The target was a redoxin domain-containing protein from a Gammaproteobacteria bacterium.

Target sequence: MQHKQNRSNGYLAALLLALSAFMLPANAARNMPRIAPEFTHAEAEAWLNAAPLSLRSLRGRVVLVDFWTFDCWNCYRSFPWLHSLERRHAEAPFAVIGVHTPEFEHERQKSRLLEKIEEYRLTHPIMIDNDFSYWNAVGSRYWPSFYLIDKQGMIRATFFGQTDVGSAQAHKIDAMIDTLLAE

Starting binder: MEIFFEDLDERVRVEFIRLRRNDDGFLEVYVFGRDDDDERVRYLFLIDDDGDINFISARREDR

Computed backbone of the complex, before any changes:
């Protein structure tokens, strides 16, 4: 039986405190469409499960970029949802691109990353981002982070944190992908 | 105050909560406390534009 996360009393307590202190518009610029920065590594050795890709070559496809690192528990907990998403869109113009940006020094080790990719059954293309160049280019801040890029290469939505099958965040991401595919 | 994370089967004795608005305008909620082994732990949640709570990370800090 795999671990399953539900909301807890800790979430409720933190929410009540947050709501009382910060009743401001959370209208951040992250919701405005912007041109997605191109992938910052073109060398073959930075790419796993695929030859090097570019966002230019992915025009016409909806792209989900997943920033992760291999010892990230919240990333691991999101993989069942990510697998279901890939199965659901296997015949659509849709791609998942993993970007592995290390949180800790040991996560820079390619041999360990290759072992974890096999362990987690990740088959989508993965770009190694040990220098944080792509992380910084998009302005990522958390593991995991998900960036939805439309068929014209524009970032249309950003999502942060663990995404479980059936969660509110999973529903939001799934719905946005359907919207972008229909455009 | 104690907070129980049912799905993680974790109980946390909360020492303090810190609120910070990040550069994107979202509210970060840090929960600092001790687990059953008296180890210092930190939880981070993010409240999104819809008011939904998203779990970002849990850290165990060494003594």
């Amino acid at each position: 039986m795999q671990h399953k996360q539900n909301r807890s009393n800790g979430y409720l307590a933190a929410l009540l405190l947050a709501l009382s202190a910060f009743m401001l518009p959370a209208n951040a610029a992250r919701n405005m469409p912007r041109i997605a920065p191109e992938f910052t590594h073109a060398e073959a050795e930075a790419w796993l499960n695929a030859a090097p890709l570019s966002l230019r070559s992915l025009r016409g496809r909806v792209v989900l970029v997943d920033f992760w690192t291999f010892d990230c528990w919240n990333c691991y907990r999101s993989f069942p949802w990510l697998h279901s998403l890939e199965r659901r869109h296997a015949e659509a113009p849709f791609a998942v691109i993993g970007v592995h940006t290390p949180e800790f020094e040991h996560e820079r080790q390619k041999s360990r990353l290759l072992e974890k990719i096999e362990e987690y059954r990740l088959t989508h293309p993965i770009m190694i981002d040990n220098d944080f160049s792509y992380w910084n280019a998009v302005g990522s801040r958390y593991w995991p982070s998900f960036y939805l890029i439309d068929k014209q290469g524009m970032i249309r939505a950003t999502f942060f944190g663990q995404t479980d099958v059936g969660s509110a965040q999973a529903h939001k991401i799934d719905a946005m992908i359907d919207t972008l595919l229909a455009e | 105050m104690e907070i129980f994370f049912e799905d993680l089967d974790e109980r946390v004795r909360v020492e303090f909560i810190r609120l910070r608005r990040n550069d994107d305008g979202f509210l970060e909620v840090y929960v600092f406390g001790r687990d059953d082994d008296d180890e210092r732990v930190r939880y981070l949640f993010l409240i999104d534009d819809d008011g939904d709570i998203n779990f970002i990370s849990a850290r165990r800090e060494d003594r």

Every structure and binding effect here was predicted by evaluating modelled interfaces, and none was measured.

## Design 1: positions 26 and 56

F26D/I56V yielded a binder predicted to grip the target about as firmly as the starting design, which remained the running best. Strand residue 26 traded packing against the target's R30 and F160 for a salt bridge to R30. The smaller V56 still touched target Y142, but met G161 instead of F160. As the pose shifted, the binder's D24 took up packing on R30 and F160, perhaps compensating.

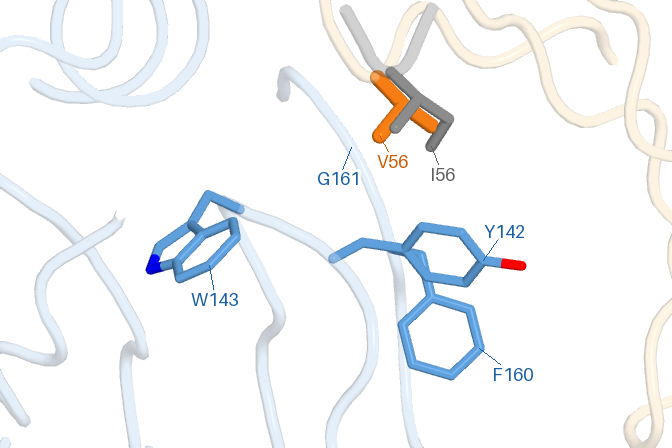
I56V near target Y142, F160 and G161, with the old side chain gray, the new one orange and target residues blue. Throughout, dashed lines are the polar contacts of just the one model drawn; the text follows the consensus of the predictions, so the two can differ.

## Design 2: positions 8 and 57

The predicted verdict on L8R/S57N was improved binding, making this the running best. In its loop, L8 had only grazed the target's W73, whereas R8 packed against it, as arginine's long, flat-tipped side chain often does with aromatic rings. Position 57 still just brushed target N74. The pose also moved, bringing binder R21 onto target M23, so neither mutation earned sole credit.

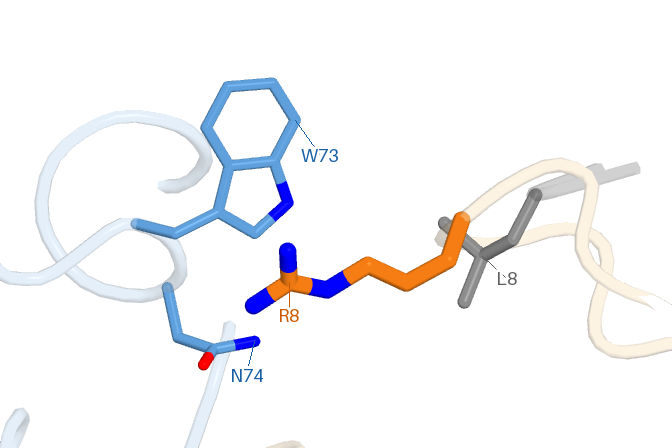
L8R beside target W73 and N74.

## Design 3: position 21

With R21D, binding was expected to fall below the running best. This strand arginine had packed against the target's M23 and A26 and hydrogen-bonded to the M23 backbone. The short aspartate made no lasting contact, a loss that new contacts elsewhere apparently could not offset.

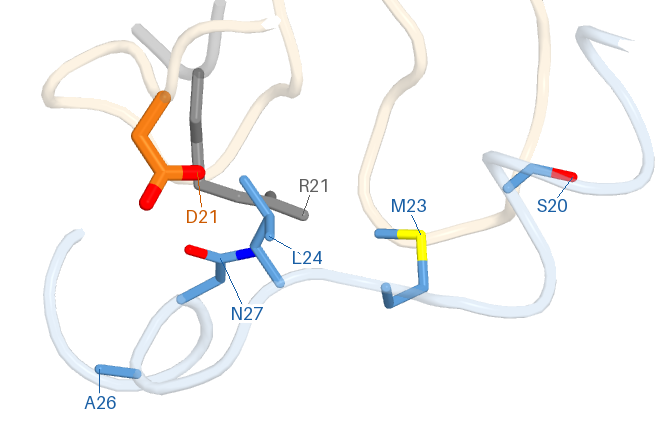
R21D near target M23 and A26.

## Design 4: positions 52 and 59

D52N/R59K gave a binder predicted to hold far less firmly than the running best. D52, on a strand, had formed a salt bridge with target K172, and R59, in a loop, with target E103. The variant could not be placed reliably. Lysine kept its positive charge, so neutralizing D52 seemed the likelier culprit.

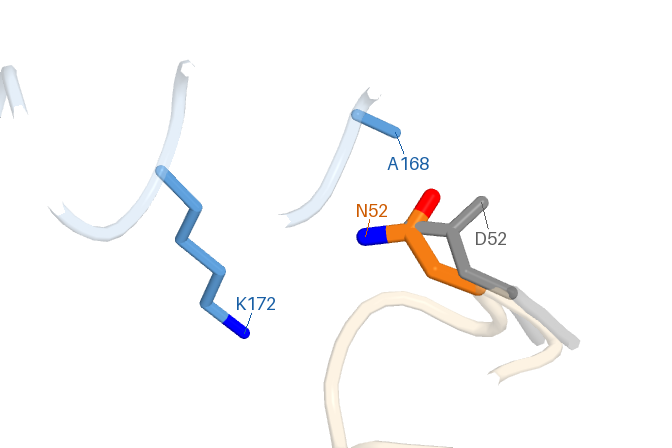
D52N near target A168 and K172.

## Design 5: position 22

For N22T, the computed verdict was stronger binding, and it became the running best. Surprisingly, this strand position gave up a hydrogen bond to target Y142 and merely skimmed R141 and Y142, while binder F55 gained packing on target W73. Threonine's preference for strands may have helped, but the local contacts did not explain the gain.

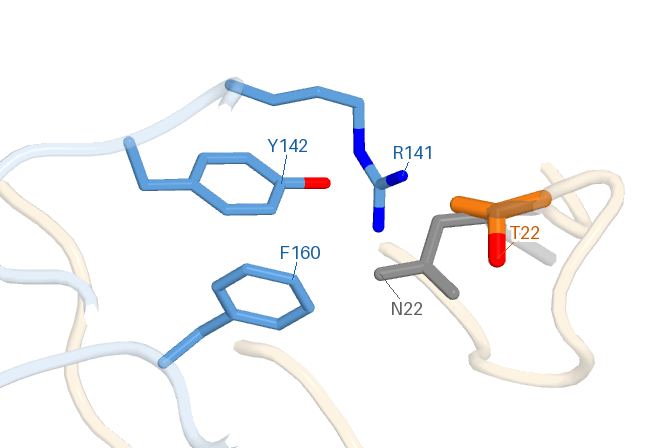
N22T beside target R141 and Y142.

## Design 6: positions 22 and 26

Once T22D/F26E was introduced, predicted binding dropped far below the running best, with no dependable pose. T22 had lain lightly against target R141 and Y142, and F26 had packed on R30 and F160. Position 26 had already tolerated an acid, so suspicion fell on D22, or on crowding more negative charge around an acidic turn.

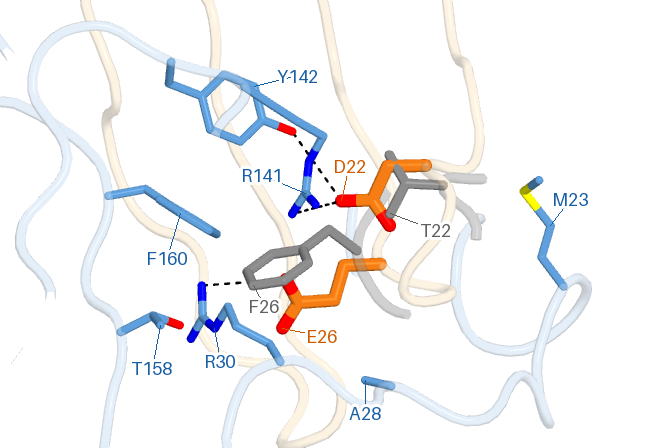
F26E/T22D near target R30, R141, Y142 and F160.

## Design 7: positions 4, 7, 28 and 56

F4Y/D7F/E28P/I56Q produced a far weaker predicted grip than the running best, and no trustworthy placement. F4's backbone had bonded to target S8 and N9, and D7 had formed a salt bridge with target R77. E28 had hydrogen-bonded to target Y142, while I56 packed on Y142 and F160. Proline in a strand, a lost charge or a polar group against aromatic rings could each have hurt.

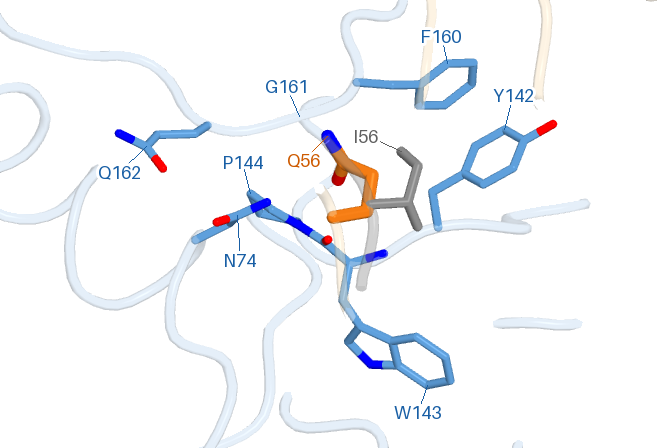
I56Q near target Y142 and F160.

## Design 8: position 55

The modelled verdict on F55V was much weaker binding than the running best. Valine preserved this strand's backbone hydrogen bond to target Q162 but lost the packing on W73, and neighboring binder N54 lost its bond to target Q169. A large aromatic side chain may be needed to seat this strand.

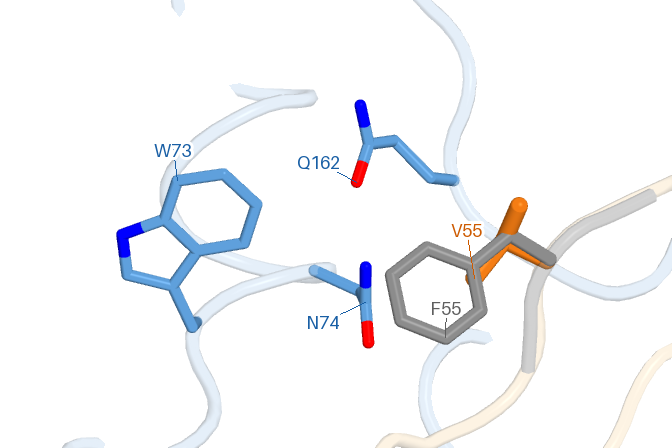
F55V near target W73, N74 and Q162.

## Design 9: positions 7 and 59

With D7N/R59K, binding was expected to decrease relative to the running best. Loop residue D7 had engaged target W73, R77 and Q162, but N7 held none of them steadily, and binder R8 and F55 also left W73. K59 retained the salt bridge to target E103, which pointed toward position 7 as the cause in this setting.

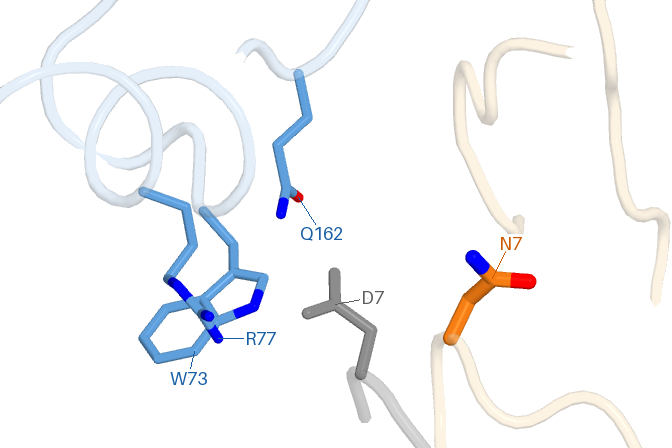
D7N near target W73, R77 and Q162.

## Design 10: positions 6, 44 and 49

E6P/L44V/D49E gave a binder predicted to hold about as firmly as the running best, so it was set aside. P6 lost contact with target K4, and the shorter V44 no longer reached target Y142. E49 kept the loop's salt bridge to target R30 but lost its packing. The shifted pose added hydrogen bonds to target N74, possibly balancing these losses.

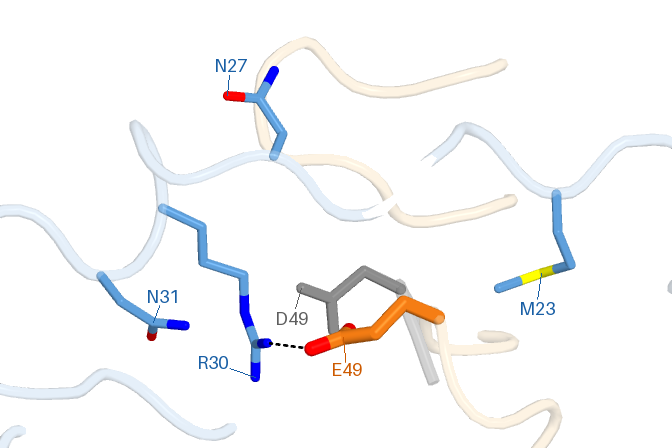
D49E near target N27 and R30.

## Design 11: positions 8 and 28

The prediction for R8S/E28H was much poorer binding than the running best, without a credible pose. Serine lacked the reach with which R8 had packed on target W73, and histidine replaced the carboxylate that bonded to target Y142. Either loss could have mattered.

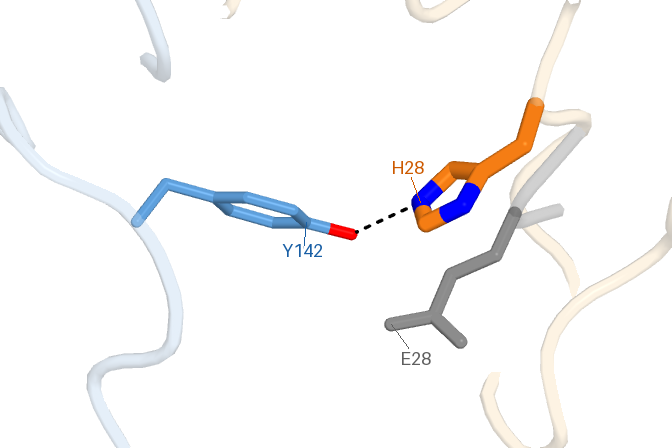
E28H beside target Y142.

## Design 12: positions 7, 23, 24 and 55

Once D7N/D23P/D24E/F55Y was in place, binding was expected to increase, and this became the running best. In the shifted pose, N7 gave up the salt bridge to target R77 but hydrogen-bonded with W73, N74, R77 and Q162. In the turn, P23 gained packing on target R141, while the longer E24 kept its R141 salt bridge and also reached R30 and F160.

Y55 retained the backbone bond to target Q162 without packing on W73, so losing that packing alone seemed insufficient to explain F55V. No mutation was isolated, and D7N's effect apparently depended on its company.

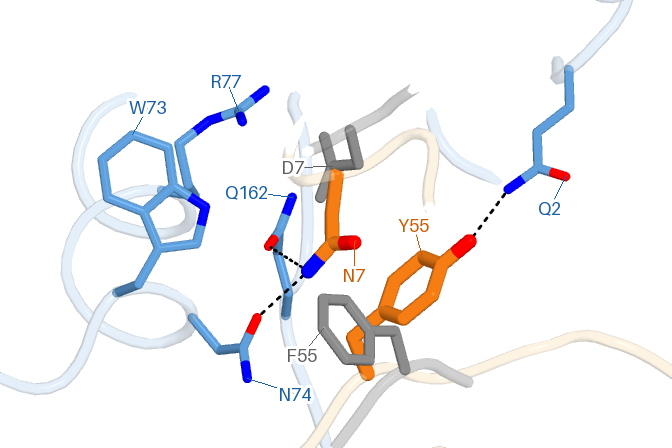
D7N/F55Y near target W73, N74, R77 and Q162.

## Design 13: positions 24, 48 and 57

E24Q/D48G/N57M yielded a binder expected to grip far less firmly than the running best, and its placement was uncertain. The mutations removed the charges that paired E24 with target R141 and D48 with target K172. Methionine also could not reproduce N57's side-chain hydrogen bonds to target N74 and E103. Any of these might have been responsible.

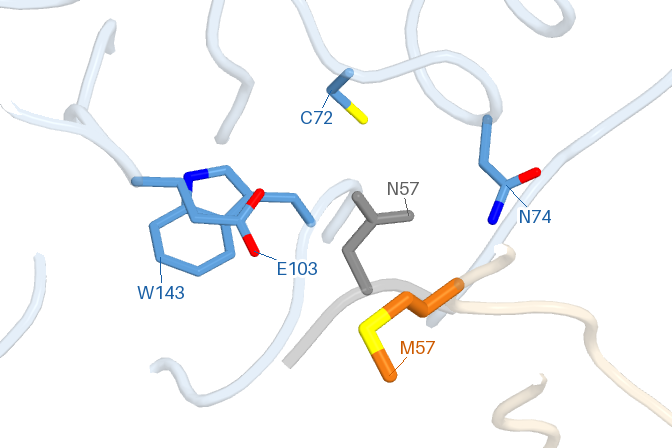
N57M near target N74, E103 and W143.

## Design 14: positions 13 and 59

The computed verdict on R13E/R59K was steady binding, leaving the running best in place. Strand position 13 had no persistent target contact with either charge. K59 packed on target F132 and W143 as arginine had, suggesting that either long side chain would serve.

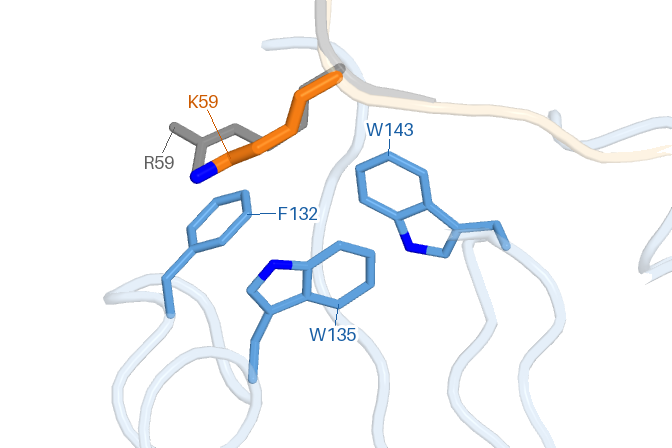
R59K beside target F132 and W143.

## Design 15: positions 26, 56 and 57

With F26D/I56V/N57D, predicted binding rose, giving a new running best. D26 again exchanged packing for a salt bridge to target R30. V56 stayed on target Y142 and F160, and binder L44 regained Y142. D57 kept its hydrogen bond to target N74 and its backbone pairing with W143, but put a negative charge near E103. F26D/I56V had been neutral earlier; perhaps it worked better now that binder E24 covered F160.

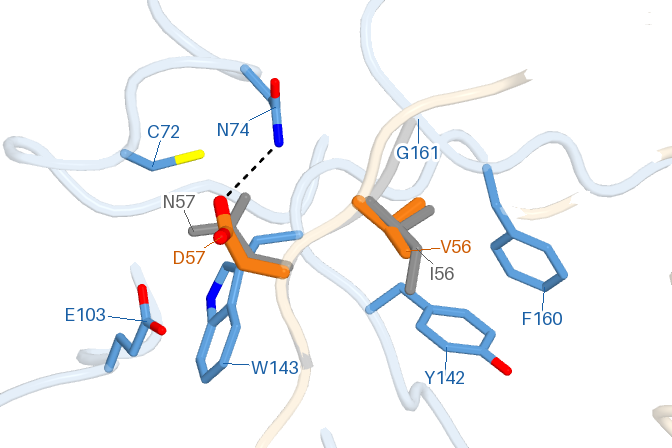
N57D/I56V near target N74, E103, Y142, W143 and F160.

## Design 16: positions 43, 57 and 59

Y43R/D57N/R59K left the predicted grip level with the running best and was not kept. Strand position 43 had no stable contact before or after, and K59 preserved the packing on target F132 and W143. N57 restored the hydrogen bond to target E103 without evident benefit, suggesting that aspartate alone had not driven the previous gain.

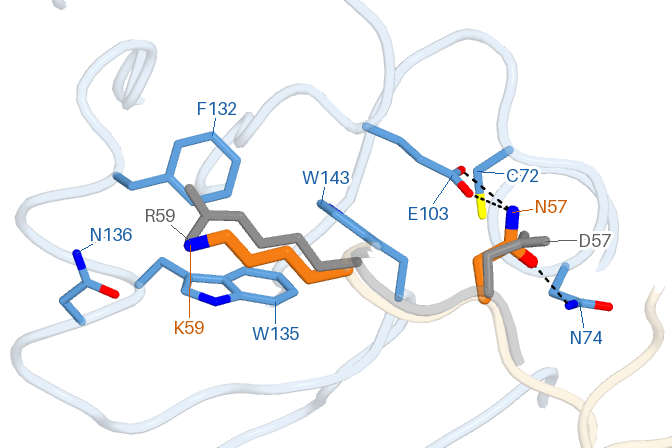
D57N/R59K near target N74, E103, F132 and W143.

## Design 17: positions 40, 57 and 63

For R40E/D57N/R63P, the modelled verdict was little change, and the running best stayed. Neither strand position 40 nor terminal position 63 engaged the target consistently. N57 again replaced a like-charge encounter with a hydrogen bond to target E103, reinforcing the impression that amide and acid were interchangeable here.

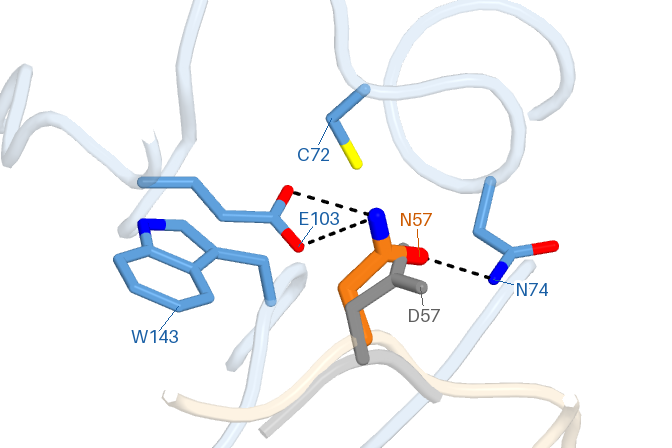
D57N near target N74, E103 and W143.

## Design 18: positions 4, 6, 57 and 59

Once F4E/E6P/D57N/R59K was made, binding was expected to slip below the running best. On the first strand, F4 had packed on target Q5 and made a backbone bond to N9; E4 did neither. Binder N7 also lost its bonds to target W73, N74 and R77. P6 made no steady contact, N57 bonded to target E103, and K59 packed as before. Those three mutations had appeared in neutral designs, making F4E the leading suspect.

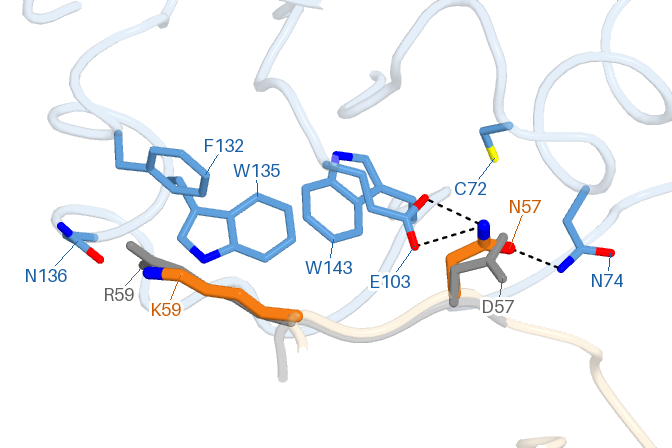
D57N/R59K beside target N74, E103, F132 and W143.

## What the predictions favored

The best overall was design 15, carrying D7N/L8R/N22T/D23P/D24E/F26D/F55Y/I56V/S57D. It was predicted to bind far better than the start, with a confidently modelled interface.

Final binder: MEIFFENRDERVRVEFIRLRRTPEGDLEVYVFGRDDDDERVRYLFLIDDDGDINYVDARREDR

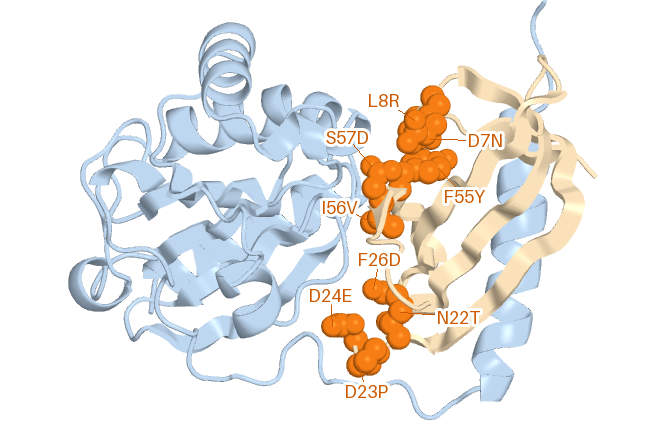
The final complex, with the target pale blue, the binder pale orange and side chains that differ from the start as orange spheres.

The predictions favored hydrophobic binder residues at 44, 46 and 56 against the target's Y142 and F160, with E28 hydrogen-bonding to Y142. Around that core they favored acids: binder E24 and D26 facing target R141 and R30, and binder D48, D50 and D52 facing K172.

The binder's last strand made backbone bonds to target Q162 and W143, and did best with an aromatic residue at 55 and asparagine or aspartate at 57, followed by arginine or lysine at 59. Elsewhere in the binder, the preferred set included F4, a hydrogen-bonding residue at 7, R8 against target W73, and T22.

The clearest mutations to avoid were F55V and R21D. Designs that removed acids facing K172, replaced E28 or put an acid at 4 or 22 also had weaker predicted binding, although each of those changes came with others.